Swapping residues in a minibinder against a bacterial SET domain protein

The target is a bacterial SET domain-containing protein, or possibly one domain of it.

Target sequence: MLLIDTYVGPSAIEGVGVFAAEPIRAGQMIYRFAPEFDRLIALAELDSLPESIRRFVDRYTYPYPGKPDVLVLDADNGRHMNHSLTPNTDFRDSVYGYAIADIAPGEEITCNYSEFEPGFEMMPSLVAAHARANGSDPSHAG

Starting binder: GLNMAEREELRKEMVKVYKEYLRTGDAEILIHKMSRLGKKYNLTGEETVAEVEYVMKKHDEEARQ

Structure prediction before any mutation:
Amino acid sequence: MLLIDTYVGPSAIEGVGVFAAEPIRAGQMIYRFAPEFDRLIALAELDSLPESIRRFVDRYTYPYPGKPDVLVLDADNGRHMNHSLTPNTDFRDSVYGYAIADIAPGEEITCNYSEFEPGFEMMPSLVAAHARANGSDPSHAG
Amino acid sequence: GLNMAEREELRKEMVKVYKEYLRTGDAEILIHKMSRLGKKYNLTGEETVAEVEYVMKKHDEEARQ
């Protein structure tokens, strides 16, 4: 659950991104997992769901701390937050997120997904190198 | 690290994820699901990437035979 006003729109990074609708100060808490609002989904539940719903969950969730077979689906704009190697947030405590720089209205809010999904930052290069080695151009529709 | 049974189970799960990627072309979902499998088995990021690379290469080699 985002604790600040945001909007979603086209991102220079990828697809849809999350943008600040108000000024945010460095050190401010901007995100908290809210059990009264956000959804927990067990991985075992996914196999019985339609493929389109499984893909939605696979794309827009993160693993719950200490229970890697349980996923968190943010109920708000937070699910659309894009990855950056130079983020303006800190999610190392994954269920709490903090701004690490002042964020002006209209700036994209980003996080480093490797803070809660180990190895995420290395995977794009691996996938691209594998695609070149196989002589195919896998769809990177992102 | 992983014992032999745990590593075999992890690799079976990773093959399933890789096959889904080959069918859909969705690299973002591939990356999310592979990283989550690494976390499930308490791998580091580097260990996770090494297992993913192994699975993709082995699967492709078997598919060419």

Every structure and outcome here is a computer prediction, not a measurement.

1. Does predicted binding go up, go down or stay flat with the binder swaps A27->Y and V49->Y? In the starting design, our first parent, A27 grazes target V127 and H140, while V49 rests against target M122 and M123. Result: Down. The candidate has no reliable modelled placement and is dropped. Tyrosine may be too bulky for the spot beside the methionines, though either swap could be responsible.

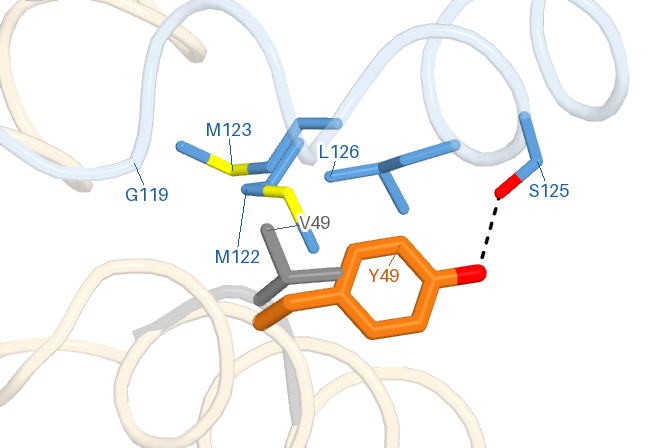
V49->Y near target M122, M123 and L126, with the old side chain gray, the new one orange and target residues blue. These views use one predicted model apiece and draw its polar contacts as dashes; a bond that most other predictions lack is treated as absent in the text.

2. Is complex formation favoured or disfavoured by I31->M and K40->R? Both sit on the binder's second helix, I31 against target F120, M123, P124 and V127, and K40 against target P68. Result: Favoured, the prediction says, and this becomes the parent. M31 keeps all but V127, and R40 stays on P68. Binder M34 now reaches target M123, and binder V49 meets target G119. Flexible methionine may settle better into this greasy patch, but its contribution cannot be separated from arginine's.

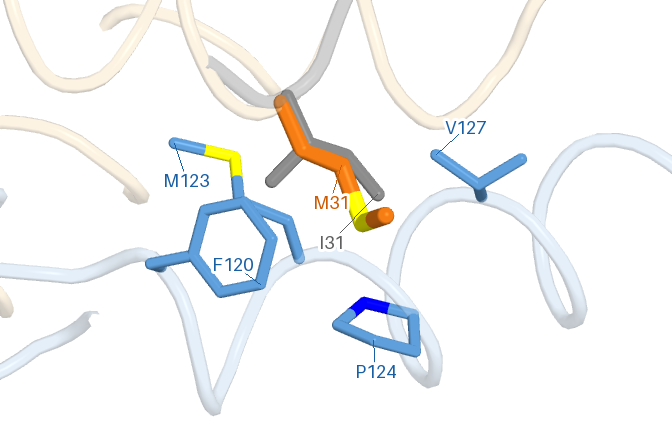
I31->M beside target F120, M123, P124 and V127.

3. With R36->W and R64->V, would the binder hold on more firmly? R36 hydrogen-bonds to the target backbone at D58 and T61, lies against P63 and L71, and forms a salt bridge with E117. R64, on the third helix, hydrogen-bonds to target N134. Result: No, far less firmly, as modelled. No trustworthy arrangement emerges. Losing arginine's polar network is a likely cause, although valine also cannot replace R64's hydrogen bond.

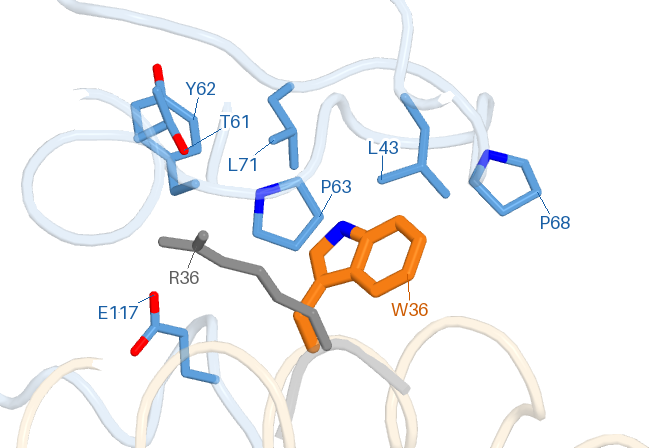
R36->W among target T61, P63, L71 and E117.

4. True or false: the candidate with L30->K and K33->E binds less tightly than the parent? On the second helix, L30 brushes target V127 and K33 makes a salt bridge with target D58. Result: True, predicted binding is far weaker. The binder's position becomes uncertain. Plausibly, glutamate repels D58, while lysine brings an unwelcome charge to a hydrophobic surface.

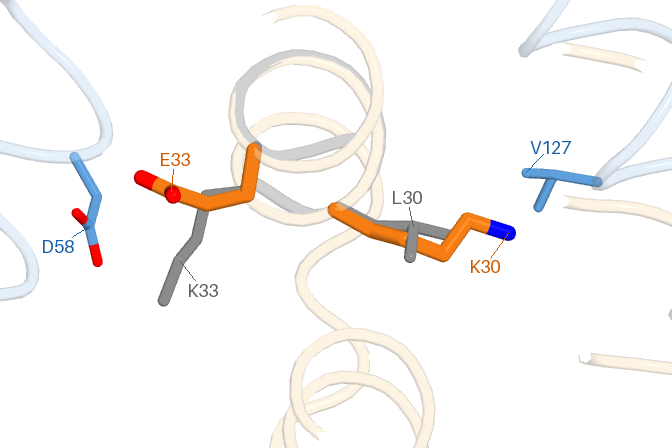
L30->K and K33->E, laid onto the parent's pose, near target V127 and D58.

5. Up, down or flat: what do D26->A and S35->D do to binding? D26, in the loop before the second helix, pairs with target R59. S35 touches target E117 and hydrogen-bonds to the backbone of target F120. Result: Sharply down in the prediction, with no dependable complex to inspect. Alanine cannot form a salt bridge, and aspartate would put negative charge beside E117; either could hurt.

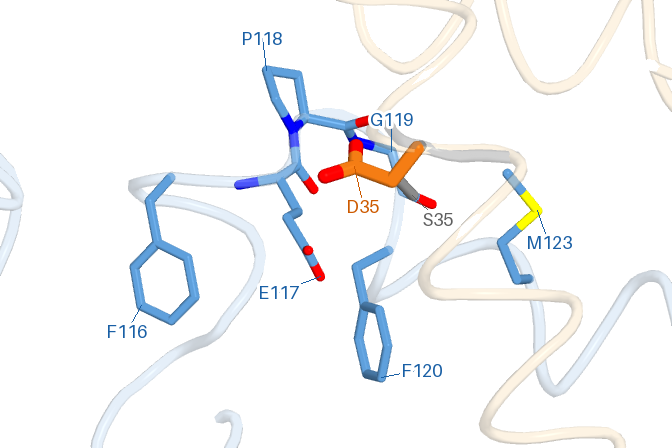
S35->D, overlaid on the parent's pose, near target E117 and F120.

6. Do R23->K and H32->D favour or disfavour the complex? R23, on the first helix, forms a salt bridge with target E51. H32 nestles among target Y113, F120 and E117, hydrogen-bonding to the last. Result: Strongly disfavoured, as computed. The candidate cannot be placed with confidence. Lysine preserves arginine's charge, so suspicion falls mainly on trading a ring for an acid next to E117.

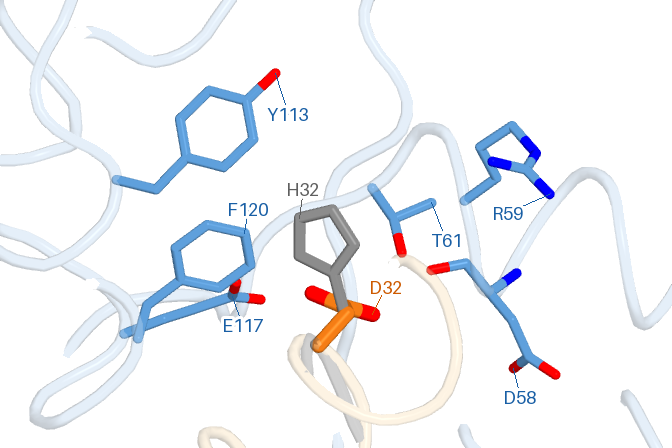
H32->D, overlaid on the parent's pose, among target Y113, E117 and F120.

7. Would I29->V and R40->K give a firmer hold? I29, early in the second helix, lies across target R55, D58 and R59, and R40 touches target P68. Result: No, the expected hold is weaker. V29 no longer reaches R55. K40 keeps P68 and adds a salt bridge to target D69, while binder K39 and V49 lose target P63 and G119, respectively. The shorter valine may cost more in packing than the new bridge repays.

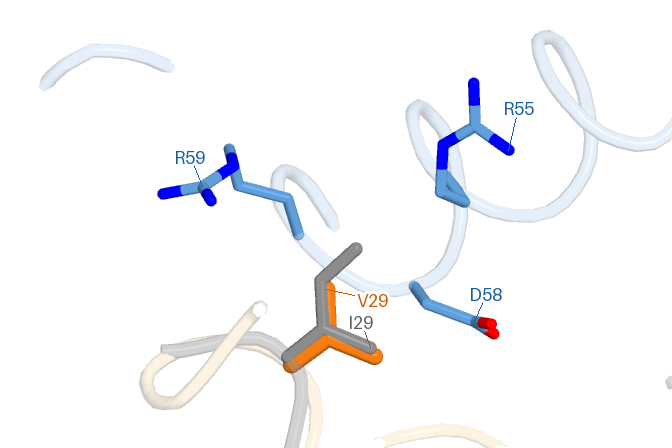
I29->V against target R55, D58 and R59.

8. True or false: K33->R with E46->D loosens binding? K33 pairs with target D58, while E46, on the third helix, only skims target M122. Result: True, modelled binding is looser. R33 keeps the salt bridge but sits close to target R54, and D46 still skims M122. Binder V49 loses target M123, although new polar contacts appear elsewhere. Repulsion between the arginines could explain why preserving the charge is not enough.

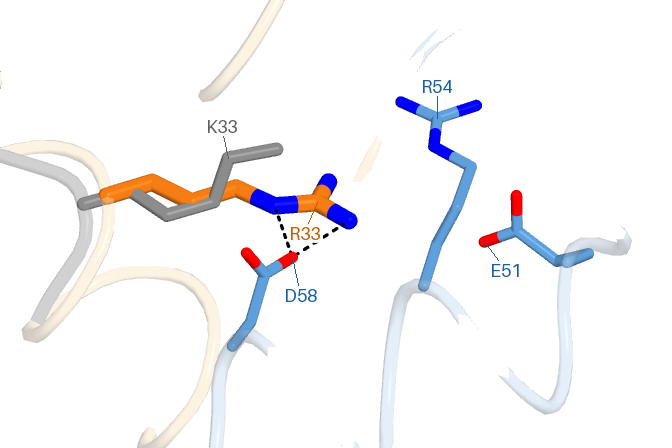
K33->R near target E51, R54 and D58.

9. Does binding move up, move down or stay flat with L30->F and K39->L? L30 lightly touches target V127. K39, late in the second helix, rests on target P63 and P118 and hydrogen-bonds to the backbone of target F116. Result: Up, by prediction, and both swaps carry forward. F30 sits against V127, and L39 contacts target P63, P68 and P118. Better hydrophobic packing at either site probably outweighs the lost hydrogen bond.

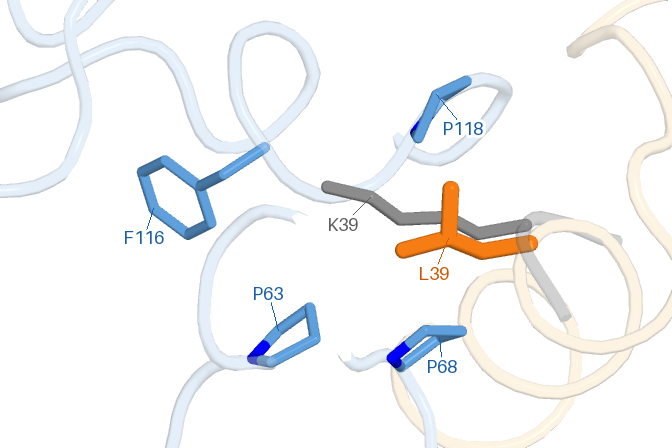
K39->L among target P63, P68, F116 and P118.

10. Is the complex favoured or disfavoured by Y18->W and D26->K? Y18, on the first helix, touches and hydrogen-bonds to target H130. In this parent, D26 pairs with target R55 and R59. Result: Disfavoured in the model. W18 touches H130 without the hydrogen bond, K26 finds no lasting partner, and binder R23 loses its bridge to target E51. Reversing a charge beside the target's arginines seems the likelier problem.

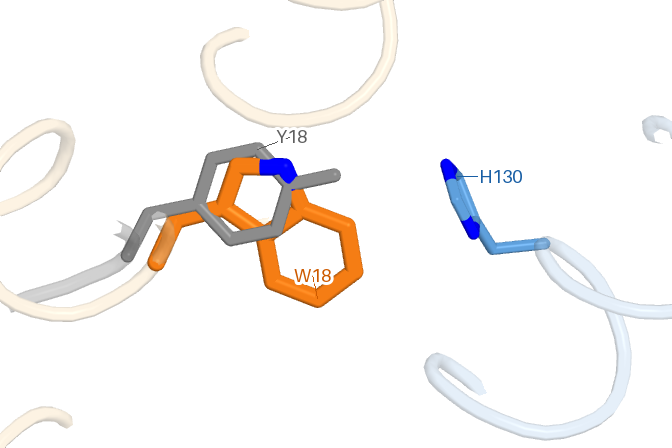
Y18->W beside target H130.

11. Would the binder grip more firmly with Y18->K and R36->E? Y18 leans on target H130, and R36 ties together target D58, T61, L71 and E117. Result: No, the computed grip is far weaker, and no convincing placement is found. Glutamate cannot donate arginine's hydrogen bonds and would probably repel E117. Removing the ring at binder position 18 may add to the damage.

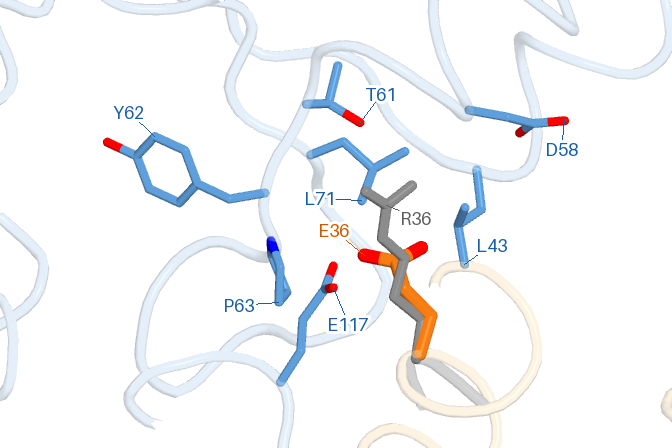
R36->E, laid onto the parent's pose, near target D58, T61 and E117.

12. True or false: R40->F plus E53->Q binds less tightly than the parent? R40 now rests on target L43, and E53, on the third helix, on target L126. Result: True, predicted affinity falls. F40 touches target L43 and D69, Q53 keeps L126, and binder Y21 gains target V127. These contacts do not explain the drop, though an uncharged ring may be a poorer neighbour for acidic D69.

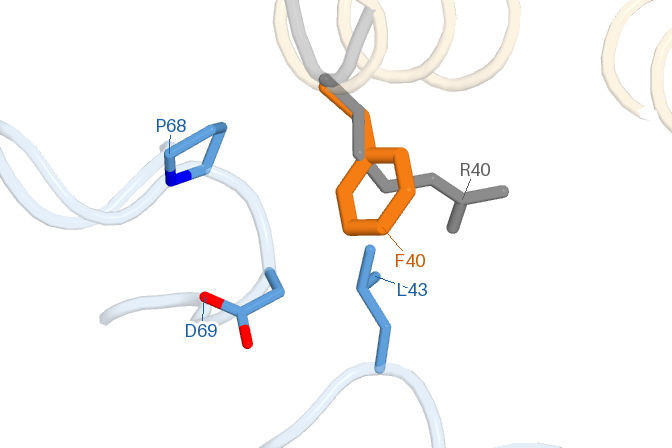
R40->F near target L43, P68 and D69.

13. Up, down or flat for R40->K with M56->F? R40 contacts target L43, while M56, on the third helix, lies against target L126 and H130. Result: Flat, as predicted binding goes, so the parent stays. F56 keeps the same partners, and K40 merely grazes target P68. Binder position 56 appears to accept either hydrophobic side chain, unless the swaps offset each other.

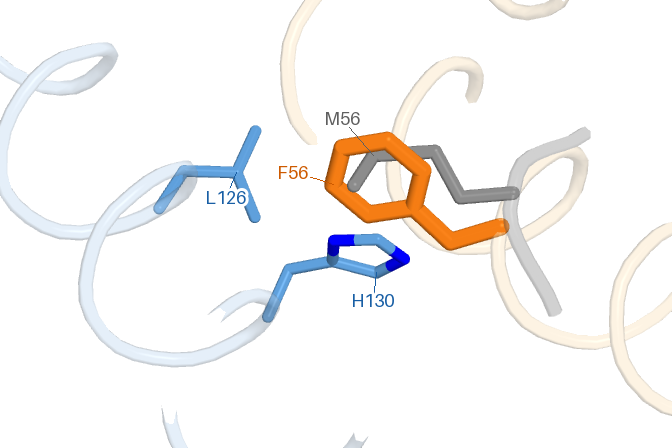
M56->F against target L126 and H130.

14. Do E28->R and S35->A favour or disfavour complex formation? E28, near the start of the second helix, pairs with target R59 but sits close to the like-charged target E14. S35 touches target E117 and bonds to the target backbone at F120. Result: Favoured in the prediction, making this the new parent. R28 forms a salt bridge with E14, hydrogen-bonds to target Y113, and lies against both Y113 and R59, despite the latter's positive charge. A35 keeps E117 but gives up the backbone bond. Arginine's new partners plausibly drive the gain, though helix-friendly alanine may also help.

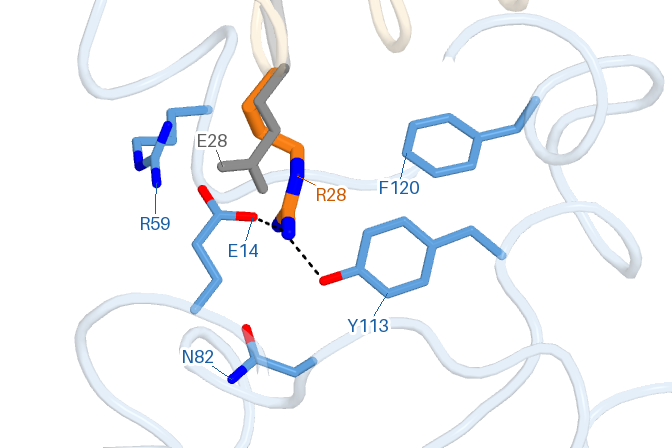
E28->R among target E14, R59 and Y113.

15. With L22->N and G25->N, would the hold be firmer? L22, on the first helix, just brushes target H130, and G25, in the following loop, has no consistent target contact. Result: No, the expected hold is about the same, and neither swap is kept. Neither asparagine engages the target steadily, which suggests that these positions are peripheral.

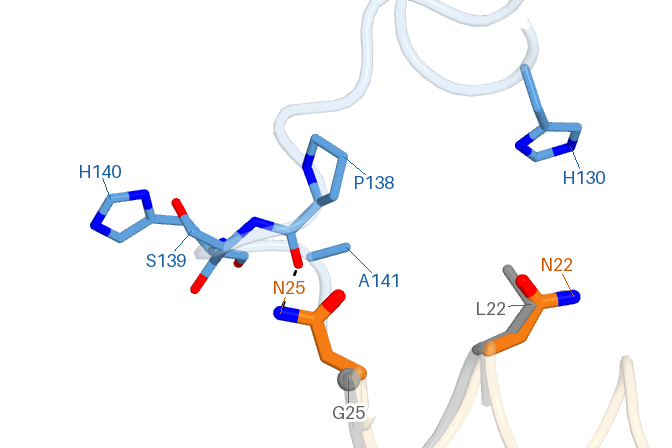
L22->N and G25->N with target H130, P138 and H140.

16. True or false: R36->I and M56->R weaken binding? R36 still links target D58, T61, L71 and E117, and M56 covers target L126 and H130. Result: True, and by a wide predicted margin. I36 touches only target P63, and R56 has no stable partner. Binder H32 also trades target Y113 and F120 for D58. Every replacement of R36 has accompanied a large loss, which points to an anchoring role, although each came with a second swap.

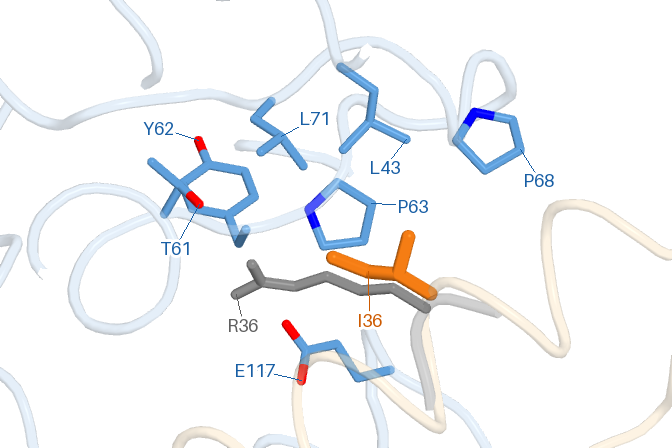
R36->I among target T61, P63, L71 and E117.

17. Do K33->E and D60->E send binding up, send it down or leave it flat? K33 pairs with target D58, and D60, late in the third helix, hydrogen-bonds to target H130. Result: Far down, as computed. E33 stays against D58, now acid facing acid, and E60 touches H130 without the hydrogen bond. Candidate 4 shares K33->E and also falls steeply, making charge repulsion the leading explanation.

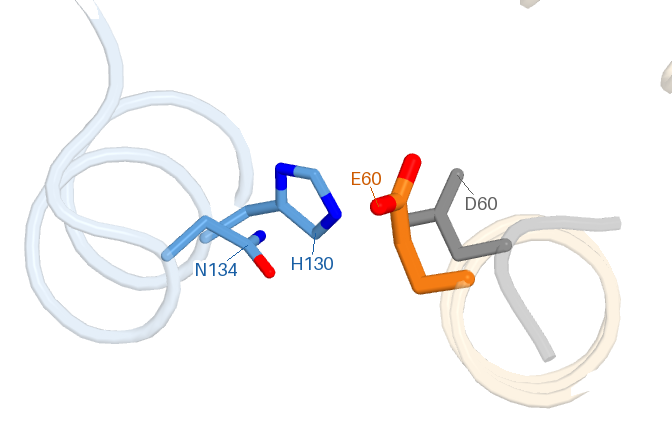
D60->E near target H130 and N134.

18. Is association favoured or disfavoured by I29->K and R40->Y? I29 spans target R55, D58 and R59, and R40 rests on target L43 and P68. Result: Heavily disfavoured in the model. K29 hardly reaches R55 and D58, while Y40 contacts target L43 and D69. Binder R23 loses its bridge to target E51, and binder R28 lifts off R59. The target's arginines probably suit a nonpolar neighbour better than lysine, though tyrosine may share the blame.

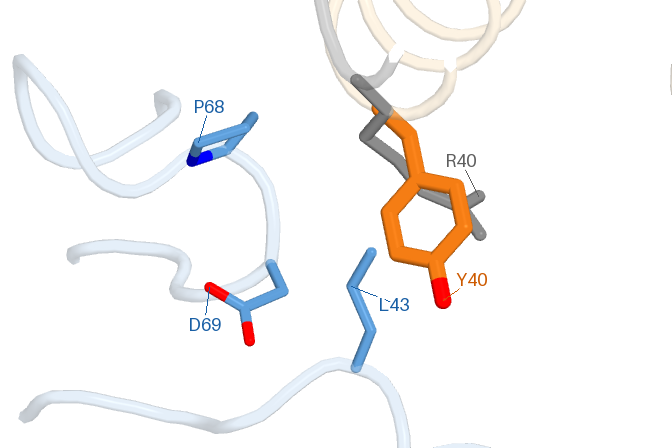
R40->Y near target L43, P68 and D69.

19. Would Y18->F and L22->Y make the binder hold more firmly? Y18 touches and hydrogen-bonds to target H130, which L22 only grazes. Result: No, the predicted hold is about as firm as before, and the parent stands. F18 keeps the ring contact, while Y22 now touches H130 and supplies a hydrogen bond. The bond seems simply to move a turn along the helix.

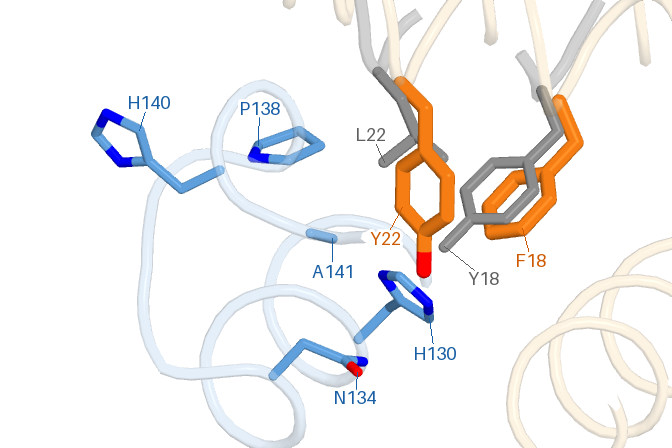
Y18->F and L22->Y near target H130 and N134.

The best design is candidate 14, carrying E28->R, L30->F, I31->M, S35->A, K39->L and K40->R. It is predicted to bind far better than the starting design, with a confidently modelled interface.

Final binder: GLNMAEREELRKEMVKVYKEYLRTGDARIFMHKMARLGLRYNLTGEETVAEVEYVMKKHDEEARQ

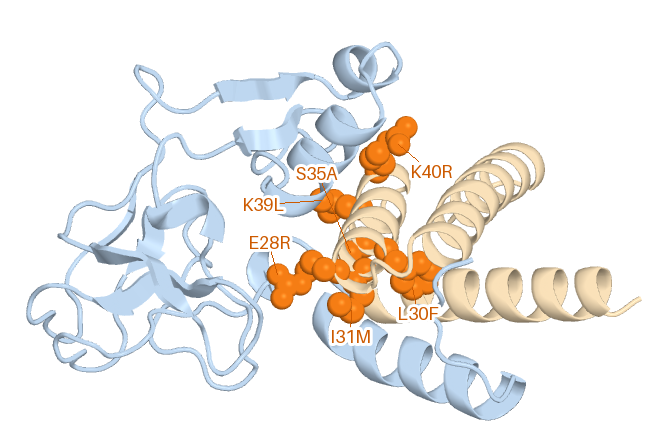
The final complex, with the target pale blue, the binder pale orange and side chains that differ from the start as orange spheres.

What does this target want? The predictions favour a second helix with a well-matched polar core: R36 reaching target E117 and the backbone at D58 and T61, K33 facing target D58, and H32 among target Y113, E117 and F120. Nearby, they favour an acid at binder position 26 for target R59, and arginine at 28 for target E14 and Y113.

Around that core, they favour nonpolar packing: I29 along target R55 and R59, F30 on target V127, M31 on target F120, M123 and P124, and L39 on the target's prolines. Small alanine suits position 35. On the third helix, V49 and M56 cover the target stretch from M122 to H130, and binder Y18 and D60 offer H130 hydrogen bonds.

The predictions argue against replacing R36, against acids at binder positions 32, 33 and 35, and against lysine at 26 or 29. Valine at 29, arginine at 33 and aromatic rings at 40 or 49 also appear only in poorer candidates. Because the swaps always come in pairs, each single-position preference remains an inference.